Interviewer: The target is CsgC, a curli assembly protein from Enterobacterales. The site lies mostly on its beta strands, with a short stretch of loop.

The target sequence is: MHLLLIAAVMSNQLWFDTHNDAQTYVITPMVNLTKACACQVAVSVSQEGVAGSSTSRQSSNVNLSANQPQPLGRMRFSVQPGSKTQIMITVTDGGTLRLEKQITLPNDA

The starting nanobody is: QVQLVETGGGLVQPGGSLRLSCTASGFTISDYSMNWVRQAPGKGLEWLSGISRTRGNTYYADSVKGRFTISRDNAKNTLYLQMNSLQPDDTAVYFCAKIDFDGFKFPLSGDDVDYWGQGTQVTVSS

Modelled complex:
Amino acid sequence: MHLLLIAAVMSNQLWFDTHNDAQTYVITPMVNLTKACACQVAVSVSQEGVAGSSTSRQSSNVNLSANQPQPLGRMRFSVQPGSKTQIMITVTDGGTLRLEKQITLPNDA
Amino acid sequence: QVQLVETGGGLVQPGGSLRLSCTASGFTISDYSMNWVRQAPGKGLEWLSGISRTRGNTYYADSVKGRFTISRDNAKNTLYLQMNSLQPDDTAVYFCAKIDFDGFKFPLSGDDVDYWGQGTQVTVSS
Repeated sequence: MHLLLIAAVMSNQLWFDTHNDAQTYVITPMVNLTKACACQVAVSVSQEGVAGSSTSRQSSNVNLSANQPQPLGRMRFSVQPGSKTQIMITVTDGGTLRLEKQITLPNDA
Repeated sequence: QVQLVETGGGLVQPGGSLRLSCTASGFTISDYSMNWVRQAPGKGLEWLSGISRTRGNTYYADSVKGRFTISRDNAKNTLYLQMNSLQPDDTAVYFCAKIDFDGFKFPLSGDDVDYWGQGTQVTVSS
């Protein structure tokens, strides 16, 4: 049964490094690619709370290296009681590479 | 002593263009993430664009993407912002900012900025 787990280990990876101190979150989107990429990277942040909702987006074409973890930016949020923050990130080369990840804050109750 | 001096602001009609310059002294701009931010009257800071220290990756807020182009001249230690298709909502003081990380800045916090200049006023009005 362990042979199937070995086959799934080596792939393109997209994740969030998260650090929180009370109600403040510092989020670093991270990527590790098997091949270098002239990629399109887009980040959207949606916030919902008592006062309403909003969405913000940033996007760029970036040259990403292969075979090393690399940060795509840094995000800092204060997350108020009763609010939700959703972060979506996509990485694509316009061809076969397409990675998507989402995180919702707060991520523990 | 670190200094950033922004120039090139002014009054321009809607649809017009301006090129902002930021000359740095006391450090080498290619060693840091260099960025443009703006502050409209009565508003907070808005991050517009950045250029990475490694190999010059450029990053844009969607509000300016396609209209603004960030660049640098390492020999002159100078950062540029070419602004095209200017609209009245682009009226603001524009600042050059040295920040210690690359990539997207979301949201921009003053705590993330190592140093910024005095700013240059851009006014878009008919």

How do they meet?

Designer: Every structure and binding outcome here is a computer prediction rather than a measurement. Numbering runs sequentially along each chain, without an antibody scheme. The nanobody's CDR3 loop pairs its backbone with target L72, R74 and R76, while CDR2 and nearby framework residues lie along target R57 to N63. Each design builds on the best so far, which I call the template.

Interviewer: Does F to Y at position 104 leave binding unchanged?

Designer: No, predicted binding drops sharply. In CDR3, F104 rests against target V41, V43 and Q58 to S60, with backbone hydrogen bonds to L72 and R74. The tyrosine design has no reliable bound arrangement. I infer that this partly nonpolar spot has no room or partner for the added hydroxyl.

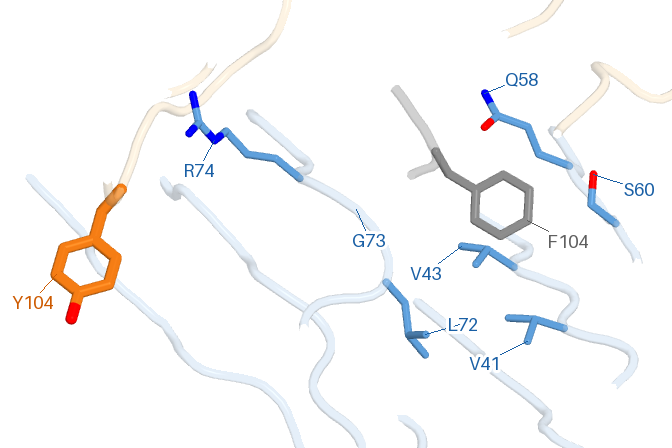
F to Y at position 104, overlaid on the template pose, with the old side chain gray, the new one orange and target residues including V41, V43 and Q58 blue. In every panel, a dashed line is a polar contact in that particular model; some don't hold up in repeat predictions, and the text doesn't count them.

Interviewer: True or false: F to L at position 106 with D to E at position 112 would favor binding.

Designer: False; the pair is predicted to disfavor it. F106 lies against target V45 and S56 to Q58, and D112 forms a salt bridge with target R76. Leucine offers less surface and glutamate moves the charge outward, but this design cannot be placed with confidence, and neither mutation can be singled out.

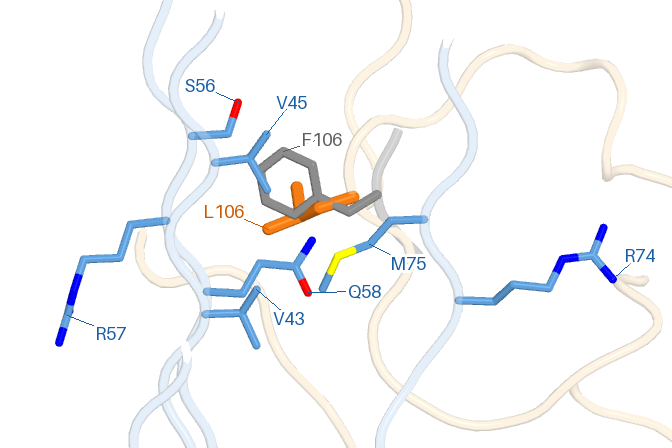
F to L at position 106, near target V45, S56 and Q58.

Interviewer: I'd welcome your opinion on whether P to G at position 107 pushes affinity up or down.

Designer: Up, by a large predicted margin, and this becomes the template. Proline sits against target F77, whereas glycine only grazes target R76, so its own contacts don't explain the gain. Proline restricts the backbone, and glycine may let CDR3 settle better against the strands.

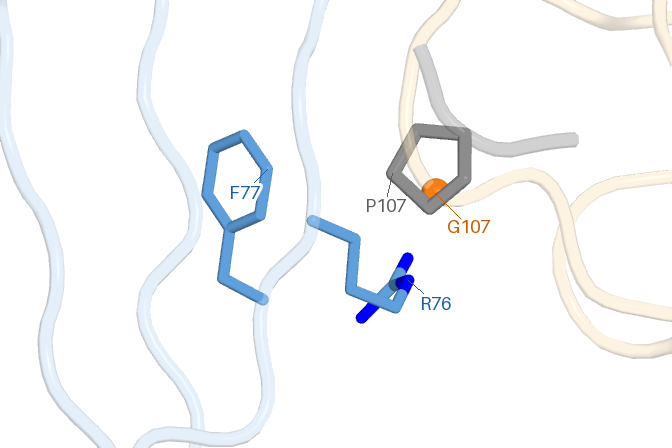
P to G at position 107, beside target R76 and F77.

Interviewer: Does F to S at position 106 with G to E at position 107 leave binding unchanged?

Designer: No, computed binding falls steeply, and no dependable pose emerges. In the template, F106 covers target V43, V45, S56, Q58, M75 and F77. Small, polar serine probably cannot replace that ring, and glutamate adds bulk and charge where glycine skims R76. Either could be responsible.

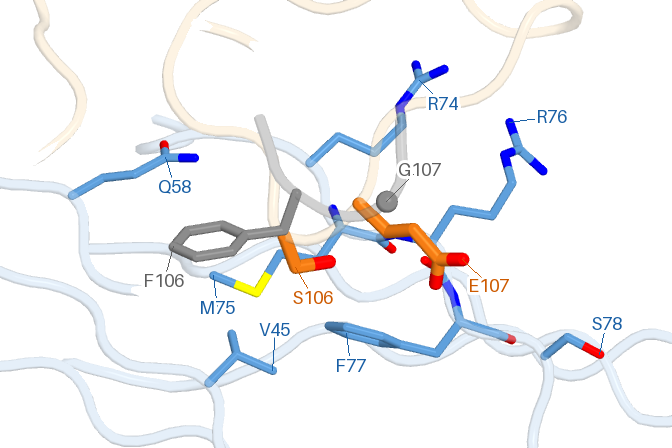
F to S at position 106 and G to E at position 107, overlaid on the template pose near target V45, M75, R76 and F77.

Interviewer: True or false: relative to the template, R to G at position 55 with K to F at position 105 would favor binding.

Designer: True, by prediction, and both join G107 in the template. Position 55 loses its hydrogen bond to the backbone of target N63, but nanobody G56 and N57 gain bonds to that residue. F105 keeps lysine's backbone bond to target Q58 and now leans on R74. Shedding positive charge near an arginine-rich site may help, as may a more flexible CDR2, though the credit can't be divided.

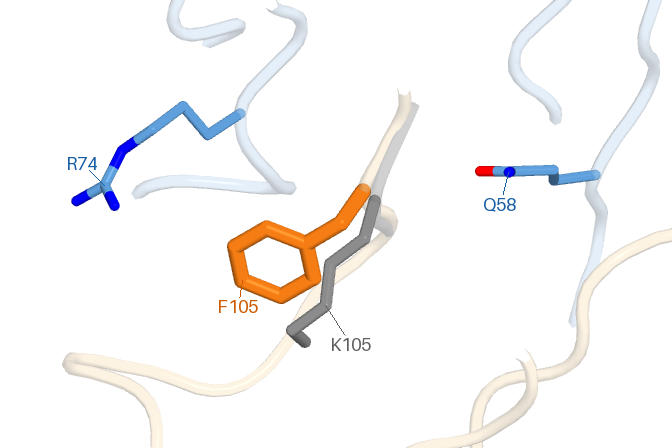
K to F at position 105, with target Q58 and R74.

Interviewer: Which way do F to Y at position 101 and D to Y at position 112 push affinity?

Designer: Far down, as modelled. Y101 keeps the contacts with target P71, G73 and R74 and adds target T28. Y112 lies against target R74 and R76, where aspartate forms salt bridges. Losing that charge pairing is a plausible cause, although the mutations come together.

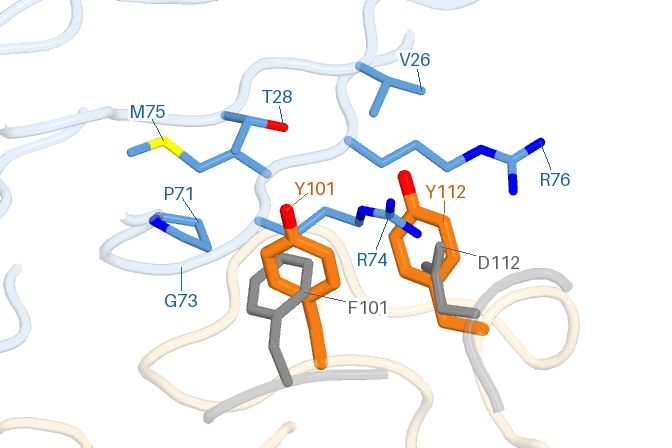
F to Y at position 101 and D to Y at position 112, around target P71, R74 and R76.

Interviewer: Does G to D at position 107 leave binding unchanged?

Designer: No, expected binding is much weaker. Like glycine, aspartate only brushes target R76, forming no salt bridge. Elsewhere, nanobody F104 shifts away from target V41 and S59, and nanobody T58 loses its bond to target S60. The side chain seems to disturb how the loop sits.

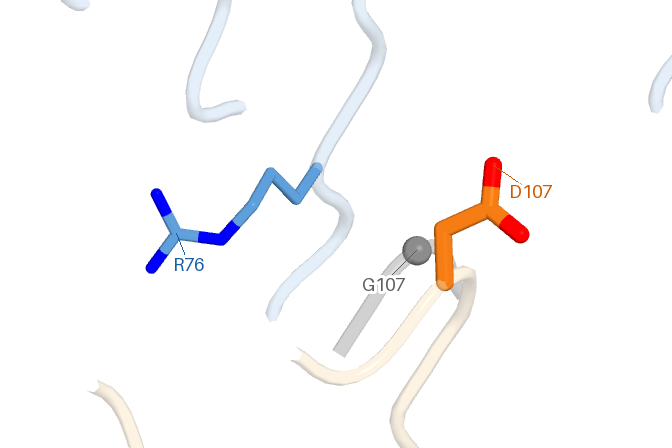
G to D at position 107, next to target R76.

Interviewer: True or false: G to W at position 103 with F to M at position 104 would favor binding.

Designer: False; they strongly disfavor it in the prediction. G103 hardly meets target L72 and G73, but tryptophan takes over much of F104's place on target V41 and Q58 to S60. Methionine is left against target R74, and nanobody F106 loses its backbone bond there. This suggests the loop slips out of register.

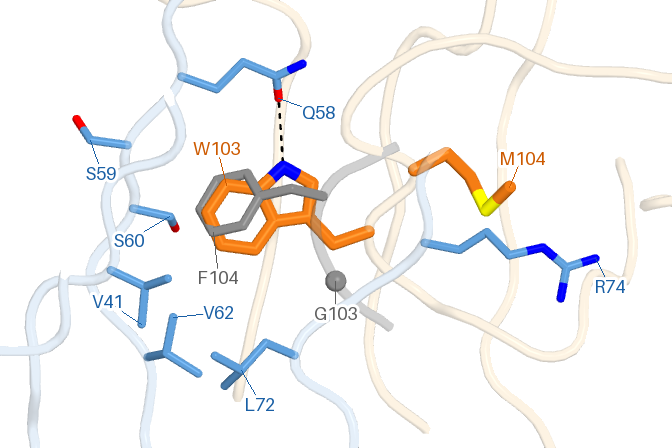
G to W at position 103 and F to M at position 104, among target V41, Q58, S60 and R74.

Interviewer: In your opinion, do F to W at position 101 and S to T at position 109 move affinity up or down?

Designer: Down, by prediction. W101 still touches target P71 and R74, and trades packing on G73 for a hydrogen bond to its backbone. S109 rests on target R76, which threonine scarcely reaches. The larger side chains may fit less well despite the new bond.

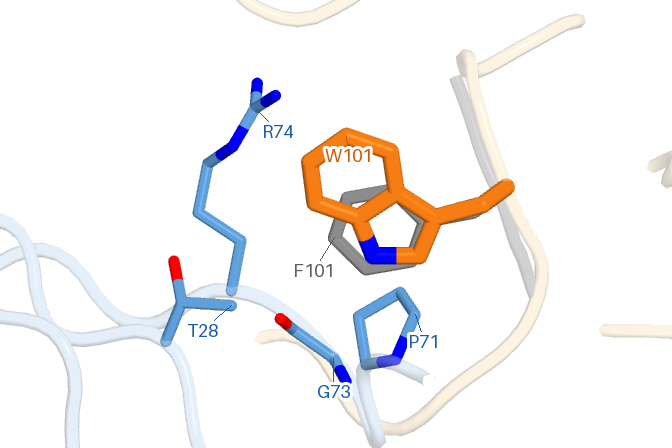
F to W at position 101, with target P71, G73 and R74.

Interviewer: Is binding unchanged by G to W at position 107?

Designer: No, predicted binding goes far down. Where glycine skims target R76, tryptophan spreads over target V43, V45, S56, Q58 and M75. It also takes the backbone bond to target R74 away from nanobody F106. The new contacts apparently come from displacing a well-placed neighbor.

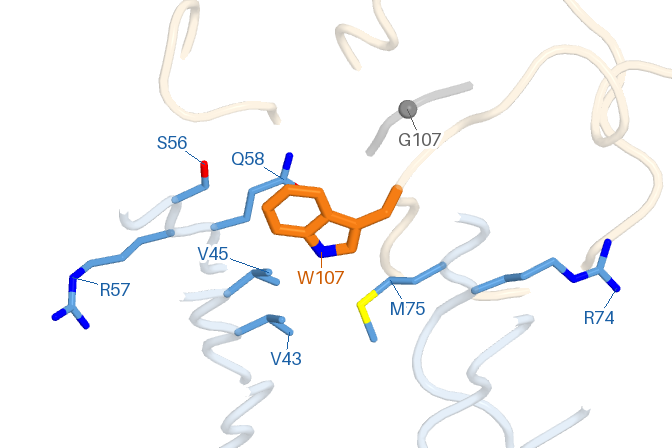
G to W at position 107, with the template overlaid on the new pose near target V43, V45, R74 and M75.

Interviewer: True or false: N to G at position 57 with S to T at position 109 would favor binding.

Designer: False; computed binding is much poorer. N57 lies against target V62 and N63 and hydrogen bonds to N63's backbone and side chain. Glycine manages only a faint touch on target N61. T109 keeps serine's contact with target R76 here, so I suspect the missing amide, though this design doesn't isolate it.

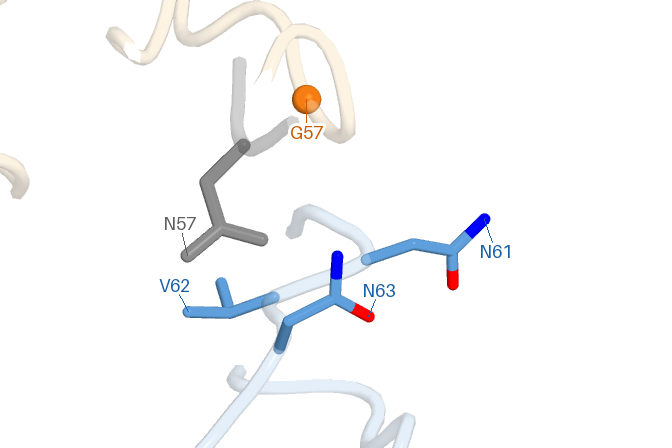
N to G at position 57, beside target N61, V62 and N63.

Interviewer: Does D to P at position 112 push affinity up or down?

Designer: Down, with a large predicted loss and no trustworthy pose. Proline cannot replace aspartate's salt bridges to target R74 and R76, and it may also distort CDR3.

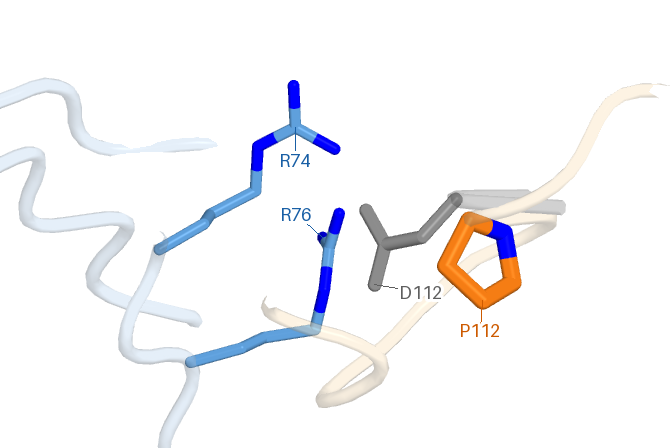
D to P at position 112, overlaid on the template pose by target R74 and R76.

Interviewer: Does N to L at position 57 leave binding unchanged?

Designer: No, modelled binding declines greatly. Leucine still touches target N63 but loses V62 and the hydrogen bonds, and nanobody G56 loses its bond to N63 too. Since leucine is close to asparagine in size, the polar amide is probably what matters.

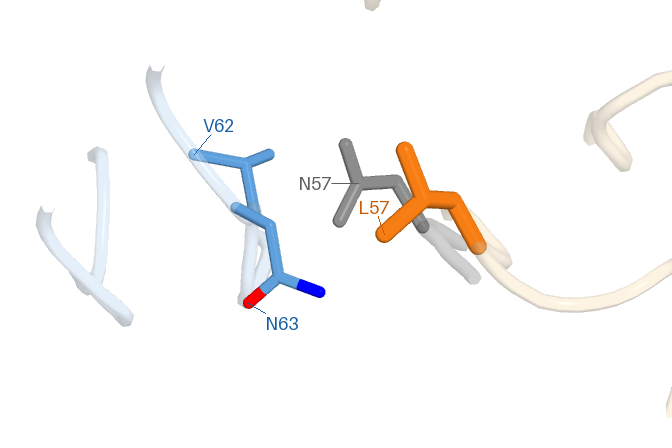
N to L at position 57, against target V62 and N63.

Interviewer: True or false: G to A at position 107 with S to L at position 109 would favor binding.

Designer: False; the prediction is far less favorable. Alanine reaches target M75 and F77 where glycine grazes R76, and leucine adds F77 to serine's R76 contact. Meanwhile, nanobody G56 and N57 lose bonds to target N63. Extra nonpolar contact in CDR3 may come at CDR2's expense.

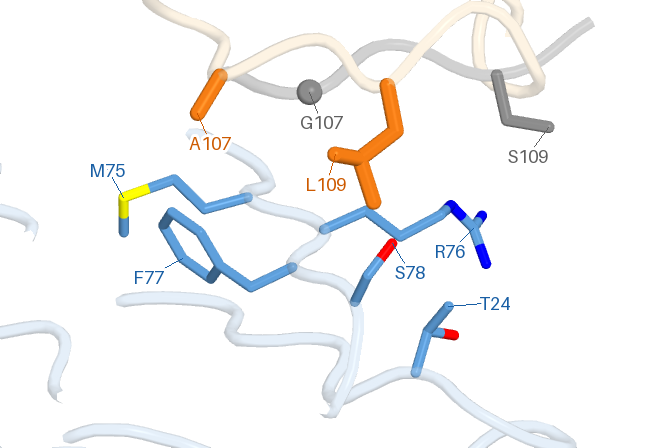
G to A at position 107 and S to L at position 109, near target M75, R76 and F77.

Interviewer: What is your view of G to Y at position 107: affinity up or down?

Designer: Predicted affinity goes down sharply. Tyrosine exchanges glycine's light touch on target R76 for contact with F77 and a hydrogen bond to Q47. However, nanobody N57 and T58 lose bonds to target N63 and S60, and F104 leaves target V41. Again, a local gain seems to unsettle the wider interface.

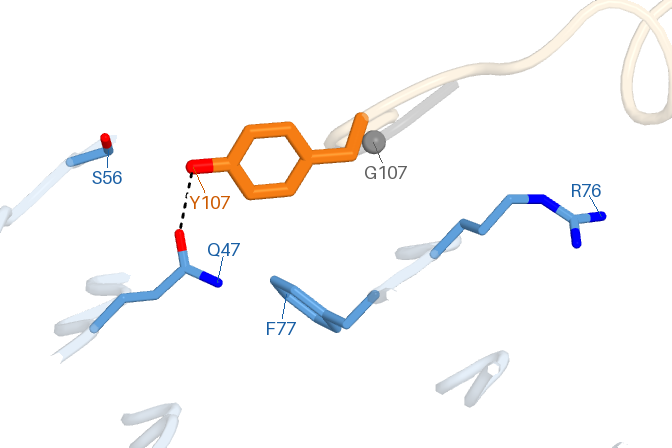
G to Y at position 107, with target Q47, R76 and F77.

Interviewer: Does F to L at position 105 with G to I at position 107 leave binding unchanged?

Designer: No, expected binding falls a long way. F105 contacts target Q58 and R74, whereas leucine moves onto target P29, V43, L72 and G73, with a backbone bond to R74. Position 107 shifts from target R76 to V45. Nanobody F104 and F106 lose V43 and V45 respectively, which suggests their neighbors crowd them out.

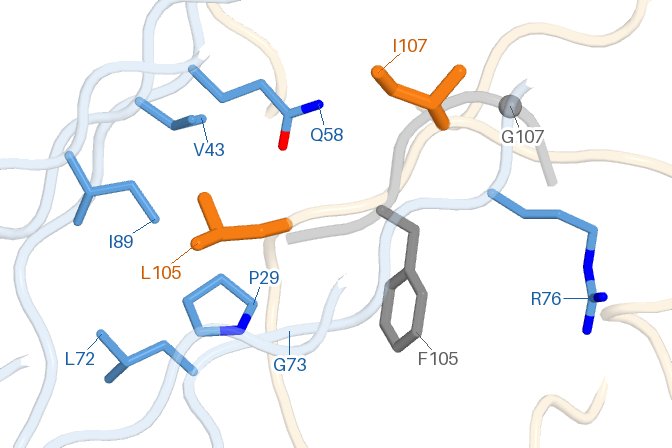
F to L at position 105 and G to I at position 107, among target P29, V43, L72 and R76.

Interviewer: Which design is best overall?

Designer: The one combining R to G at position 55, K to F at position 105 and P to G at position 107. It is predicted to bind far better than the start, with a confidently modelled interface.

Its sequence is: QVQLVETGGGLVQPGGSLRLSCTASGFTISDYSMNWVRQAPGKGLEWLSGISRTGGNTYYADSVKGRFTISRDNAKNTLYLQMNSLQPDDTAVYFCAKIDFDGFFFGLSGDDVDYWGQGTQVTVSS

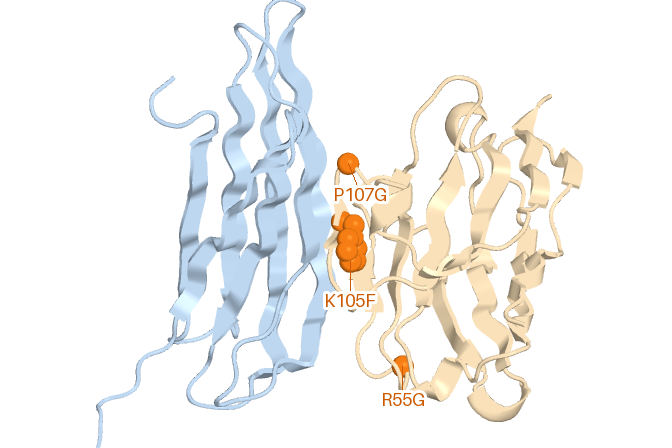
The whole final complex, with the target pale blue, the nanobody pale orange and side chains that differ from the start as orange spheres.

Interviewer: So what does this target want from a binder?

Designer: The predictions favor a CDR3 whose backbone pairs with target L72, R74 and R76, with phenylalanines at 104 and 106 covering target V41, V43, V45 and M75. They favor glycine at 107 over every alternative tried, probably for its flexibility or small size.

Around target R74 and R76, the preferred design offers salt bridges from D100 and D112, aromatic rings at 101 and 105, and a small serine at 109. In CDR2, the predictions favor asparagine at 57 for hydrogen bonding to target N63, while glycine at 55 is supported only alongside F105.

They argue against a hydroxyl on the ring at 104, against losing the amide at 57 or, less certainly, the charge at 112, and against added CDR3 bulk that gains contacts by displacing existing ones.